Let's begin with the surface the binder covered on its target, the SbsA Ig-like domain-containing protein from Spirochaetota. It was a stretch of strands set with small side chains and isoleucines, bordered by a loop and short helical segments carrying aromatic rings. The binder was a helical miniprotein of 64 residues.

Here is the target: MPAVAVSPAENTTVSYKSKVILTFTEPMNSGSIESSFSLKDNLGNLITGVLSFDSEKKIFTFTPSSLTAEKTYTAKIVKEAKDLNGNMLASDKTWTFTTDSTSNIYGDPEAVFGITRYGN

And here is the starting binder: DSFLANLNSDPNVLLIAEIAFEEIEDARENGGDPRPVVENFIEIAKFAGFEELVEFLEEYLKSL

The predicted pose of the binder on its target:
């Protein structure tokens, strides 16, 4: 039976540029994840975006087209999400996160963290 | 042990690490506490089986 860990964490505040990450304990049927996952704003409107996944189909990334700062969003993956053998999650998972304002200014995060980031 | 060398050997580790660092950076920029974010990504890395990333994040958490 598959299990999932999610990002952003329940009730956290993150950047309006944040992505939603679903990490499963085993490979999943990607079509079932597409049909089972949703992101909604506080009015119940679906947020559009792109769902991508790794080659093993264990890590799924939903990249919203856009999010608004200082808003609460509800993410959901319904239990009908299936692994490659047709096994489902134990239950639906629903969680919320809040986006922050982009007005905050901080120093160079890479210098502060001492961490080299990969990415474009 | 080179964390960066392990990122190069597994593109999935790189993906999770890149997202983790973005969310940690965002928490710090907002004056928030990055520790819950780090703890969440430790769980994610454990689910994915990325043991060296788990070790890195656990050490990073201790430094906070």
């Amino acid at each position: 039976m598959p299990a999932v860990a999610v990002s952003p964490a329940e009730n956290t505040t993150v950047s309006y540029k944040s992505k939603v990450i679903l990490t499963f304990t085993e490979p999943m049927n990607s079509g079932s994840i597409e049909s089972s996952f949703s992101l909604k704003d506080n009015l119940g409107n679906l947020i559009t975006g792109v769902l991508s996944f790794d080659s093993e189909k264990k890590i799924f990334t939903f990249t919203p087209s856009s999010l608004t700062a200082e808003k609460t969003y509800t993410a959901k993956i319904v239990k009908e999400a299936k692994d490659l053998n047709g096994n489902m999650l134990a239950s639906d998972k629903t969680w919320t996160f809040t986006t922050d304002s982009t007005s905050n200014i901080y120093g160079d995060p890479e210098a502060v963290f001492g961490i080299t980031r990969y990415g474009n | 042990d080179s964390f960066l060398a392990n990122l190069n050997s597994d593109p999935n580790v790189l993906l999770i690490a890149e997202i983790a660092f973005e969310e940690i950076e965002d928490a710090r920029e907002n004056g928030g506490d990055p520790r819950p974010v780090v703890e969440n990504f430790i769980e994610i890395a454990k689910f994915a089986g990325f043991e060296e990333l788990v070790e890195f994040l656990e050490e990073y958490l201790k430094s906070l």

All structures and binding effects were computed rather than measured, so they may be mistaken. Each candidate was made from the best design so far and compared with it.

With A48T in place, the target was predicted to be engaged less well than by the starting design. The binder's alanine, in helix 3, had only grazed target T23 and K58. Threonine added a branch and a hydroxyl, but the complex could not be modelled reliably, so the cause remained open. Alanine stayed.

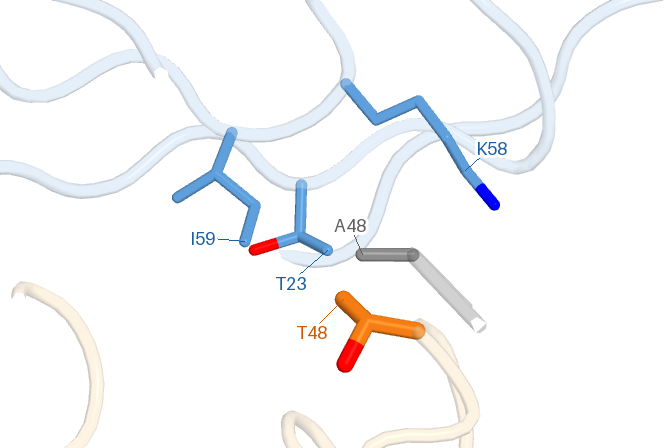
A48T is shown with the old side chain in gray, the new one in orange, and target T23, K58 and I59 in blue. Dashes in these pictures mark polar contacts in a single prediction; the description keeps to bonds found in a majority of the models.

Under D26A, predicted affinity went up. This helix 2 aspartate had brushed target S15, S18 and D100, whereas alanine lay lightly against target T13 and V14. Removing a negative charge beside D100 plausibly eased repulsion, and the mutation was kept.

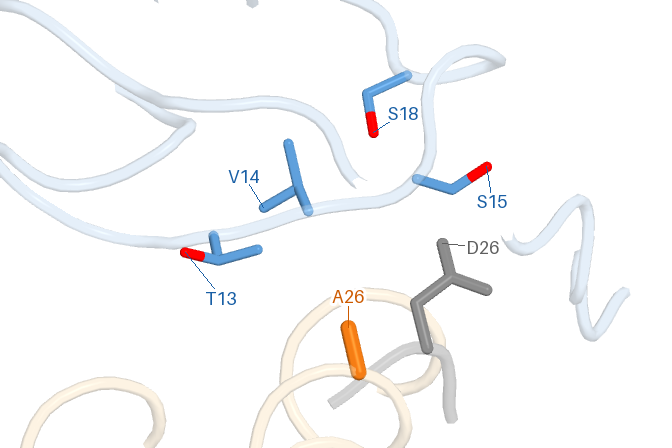
D26A is shown with target T13, V14, S15 and S18.

For N40I+F47I, the predicted outcome was a large loss of affinity. In helix 3, binder N40 had hydrogen-bonded to the backbone of target V6, while binder F47 spread across target A3, V4, A5 and T25. Isoleucine offered neither an amide nor a broad ring. No dependable structure emerged, either change could have been responsible, and both were dropped.

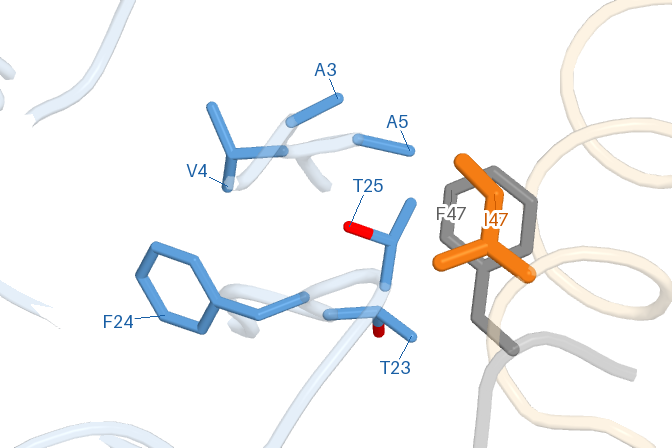
F47I is shown with target A3, V4, A5, T23, F24 and T25.

After I19A+E22D, the binder was expected to bind much more tightly. In helix 2, the smaller A19 nearly let go of target I21, and binder L15 and I16 settled against it instead. The shorter D22 kept glutamate's contact with target I105, added Y106, and hydrogen-bonded to the target backbone at Y106 and G107. Binder E18 also reached Y106, although binder E23 lost its hydrogen bond to target S7. Perhaps shorter side chains let the helix sit closer. Neither mutation was tested alone, and they went forward together.

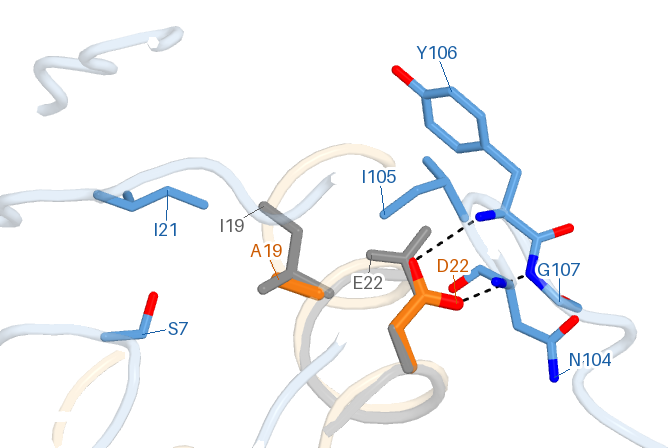
I19A+E22D is shown with target S7, I21, N104, I105, Y106 and G107.

The E23K variant was predicted to be a far weaker binder than the best design so far. The glutamate, in helix 2, had rested on target P8 and V14. Lysine reversed the charge and lengthened the side chain, but those neighbors were uncharged and its placement was uncertain, so the contacts gave no explanation. It was discarded.

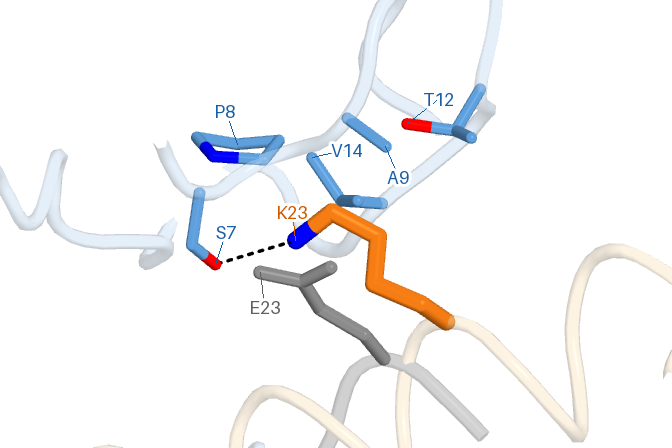
E23K is shown with target S7, P8, A9, T12 and V14.

With F21L+I24W in place, modelled engagement of the target was much worse. Both helix 2 positions kept their partners: residue 21 still met target P109 and F113, adding V112, and residue 24 still met target V112 and F113. But binder D22 lost target I105 and its hydrogen bond to Y106, and binder E29 came close to the like-charged target D100. Reshaping this hydrophobic patch may have nudged the helix out of position. The pair was dropped.

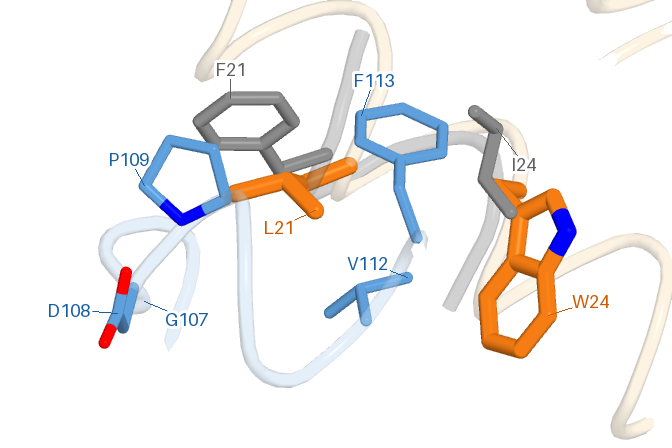
F21L+I24W is shown with target G107, D108, P109, V112 and F113.

Under E23D, computed affinity rose. Aspartate stayed against target V14 and gave up target P8, so no new contact accounted for the gain. Set beside the lysine result, this suggested that a short, acidic side chain suited the position. D23 was carried forward.

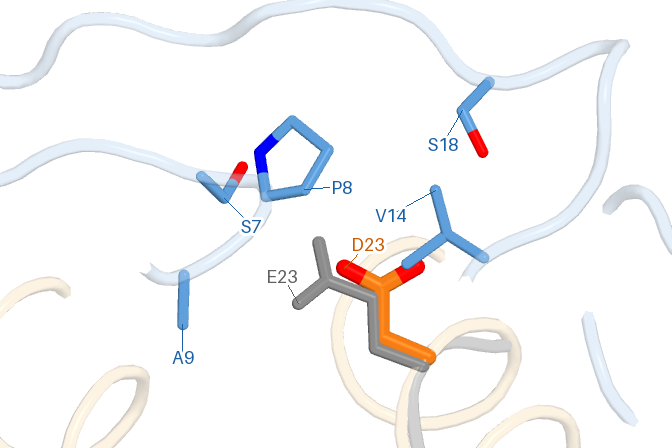
E23D is shown with target S7, P8, A9, V14 and S18.

For L15P, the prediction was a loss of affinity. The leucine had leaned on target I21, which proline only skimmed, and binder I16 slid from target I21 to I59. Proline, lacking a backbone amide hydrogen, may also have disturbed helix 2. Leucine was retained.

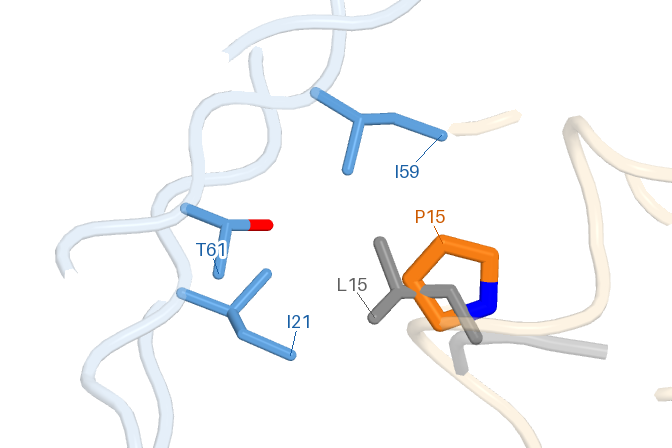
L15P is shown with target I21, I59 and T61.

After A26G, the binder was expected to bind about as before. Of alanine's light contacts with target T13, V14 and S15, glycine kept only T13. The binder shifted, and its D22 traded hydrogen bonds with target Y106 and G107 for ones with target S15 and S18. Those changes may have balanced out, and alanine stayed.

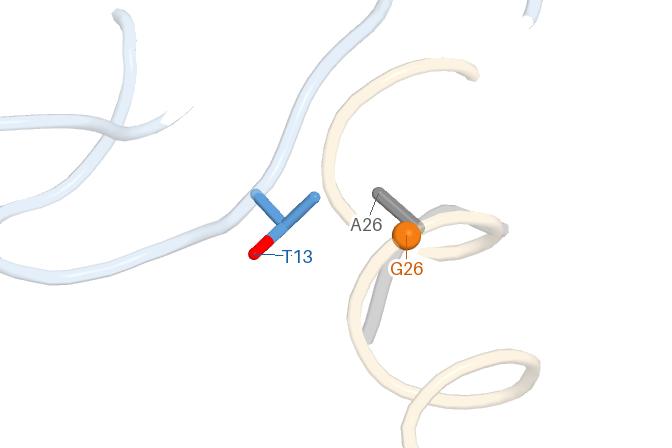
A26G is shown near target T13, with the old binder laid onto the new pose.

The F41G variant came out as a far weaker binder in the prediction. The helix 3 ring had lain against target S7, while glycine made no lasting contact. Binder D23 also lost target V14, and binder N30 lost its hydrogen bond to target D100. An empty space and a more flexible helix probably unsettled the wider interface, so phenylalanine remained.

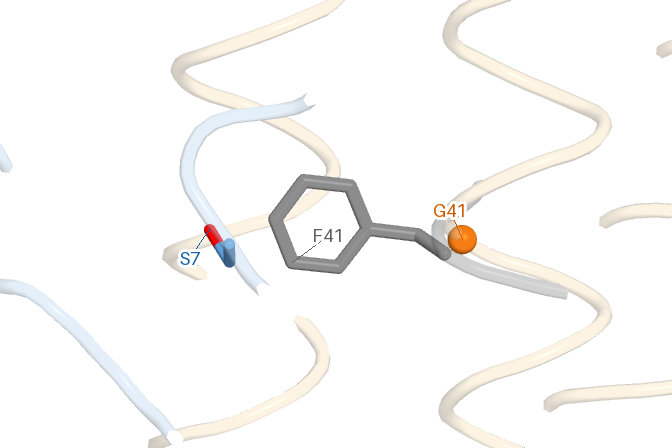
F41G is shown with target S7.

With F41W+E43K in place, the target was predicted to be held far less well. Binder F41 had covered target S7, and binder E43, also in helix 3, had touched target A5. The larger ring might have crowded the surface, or the charge reversal might have been costly, but no trustworthy structure was available to inspect. Neither was kept.

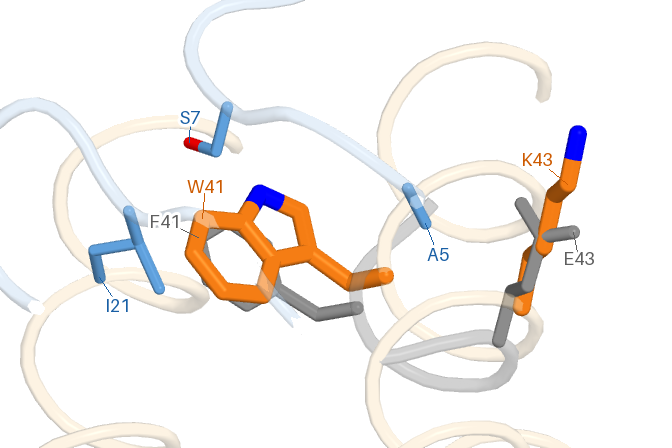
F41W+E43K is shown with target A5, S7 and I21.

Under E18F+L57T, predicted affinity fell sharply. The new helix 2 ring kept glutamate's contact with target Y106 and added P109. In helix 4, however, threonine lost leucine's hold on target F113, and binder I24 came away from that ring too. Weaker hydrophobic packing there may have outweighed the added contact, though E18F could itself have hurt. Both were set aside.

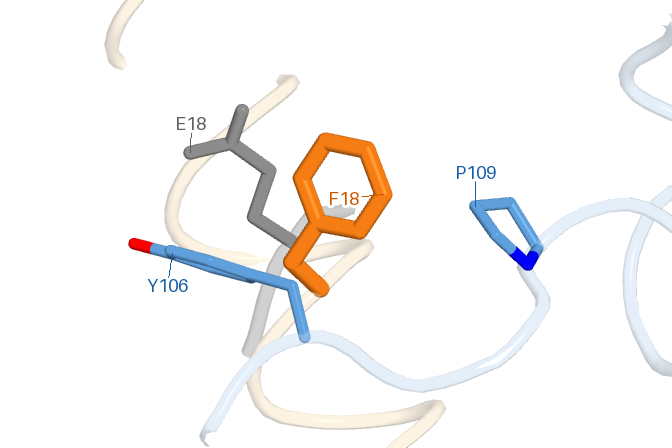
E18F is shown with target Y106 and P109.

For A26D+R28W, the computed outcome was a large loss of affinity. Aspartate met target V14 and hydrogen-bonded to the backbone of target S15, yet it put negative charge back beside target D100. Farther along helix 2, arginine had grazed target V112, and tryptophan found no stable partner. Repulsion fitted the earlier D26A result, though tryptophan may have added to the cost. The pair was rejected.

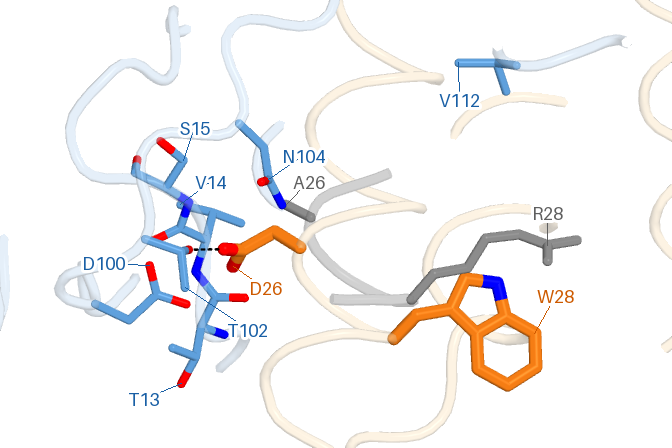
A26D+R28W is shown with target T13, V14, S15, D100, T102, N104 and V112.

After A26E+F47L, the binder was expected to bind more loosely. Glutamate pressed against target V14 and D100, again bringing like charges together. Leucine kept target V4, A5 and T25, but lost phenylalanine's reach to target A3 and T23, along with a backbone hydrogen bond to target K58. Either could have explained the decline, and neither went forward.

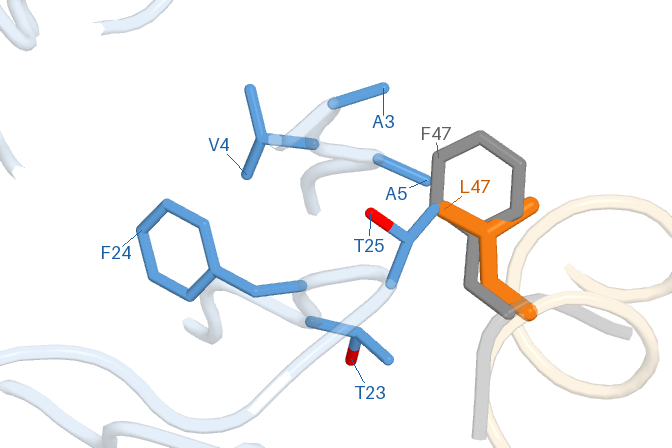
F47L is shown with target A3, V4, A5, T23, F24 and T25.

The A48T variant, now made from the best design so far, was again predicted to be a weaker binder. Alanine had brushed target T23, K58 and I59, and threonine sat more firmly on I59. Meanwhile, binder I44 lost target S7 and binder F21 lost target G107. The extra bulk perhaps made a local contact at the expense of the overall fit, and alanine stayed.

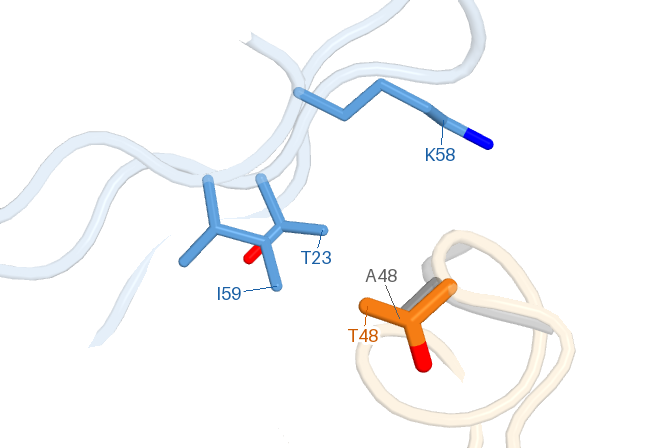
A48T is shown with target T23, K58 and I59.

With D1S+E29R in place, the target was predicted to be engaged better. Neither aspartate nor serine at the binder's first position made a lasting contact. In helix 2, E29 had only skimmed target T102 and N104, whereas arginine formed a salt bridge with target D100 and both touched and hydrogen-bonded to T102. Charge pairing seemed the likely reason, although neither mutation was isolated. Both were kept.

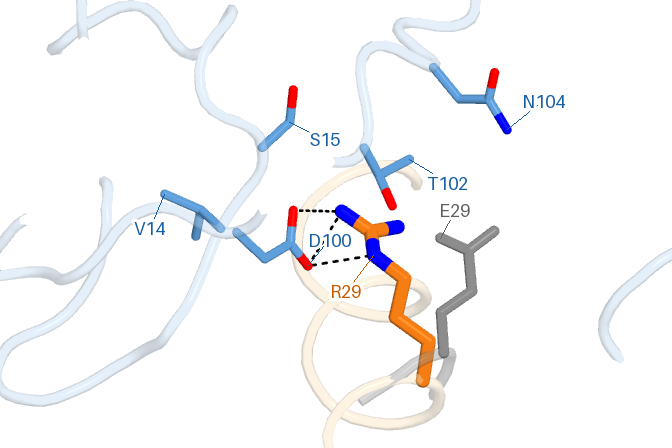
E29R is shown with target V14, S15, D100, T102 and N104.

That candidate was the best overall. It carried D1S+I19A+E22D+E23D+D26A+E29R, had a confidently modelled interface, and was predicted to bind far better than the starting design.

Here is its sequence: SSFLANLNSDPNVLLIAEAAFDDIEAARRNGGDPRPVVENFIEIAKFAGFEELVEFLEEYLKSL

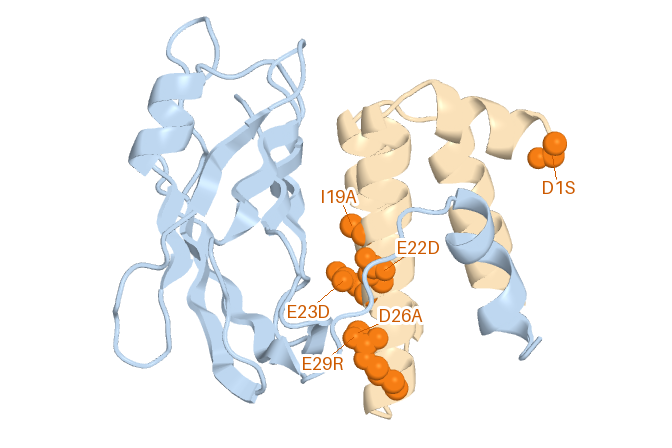
The final complex is shown with the target in pale blue, the binder in pale orange, and the side chains that differ from the start as orange spheres.

So what did this target want from a binder? Along helix 2, the predictions favored a small residue at 19 together with aspartate at 22, leaving binder L15 and I16 on target I21 and D22 bonded to the backbone of target Y106. They also favored aspartate at 23 and, around target D100, a small neutral residue at 26 and probably arginine at 29. Along helix 3, they favored keeping N40 for its hydrogen bond to target V6, phenylalanines at 41 and 47 over the target's small side chains, and alanine at 48.

They argued against an acid at binder position 26, lysine at 23, proline at 15 and glycine at 41. More tentatively, since those mutations came in pairs, they favored leaving the binder's hydrophobic F21, I24 and L57 undisturbed near target V112 and F113.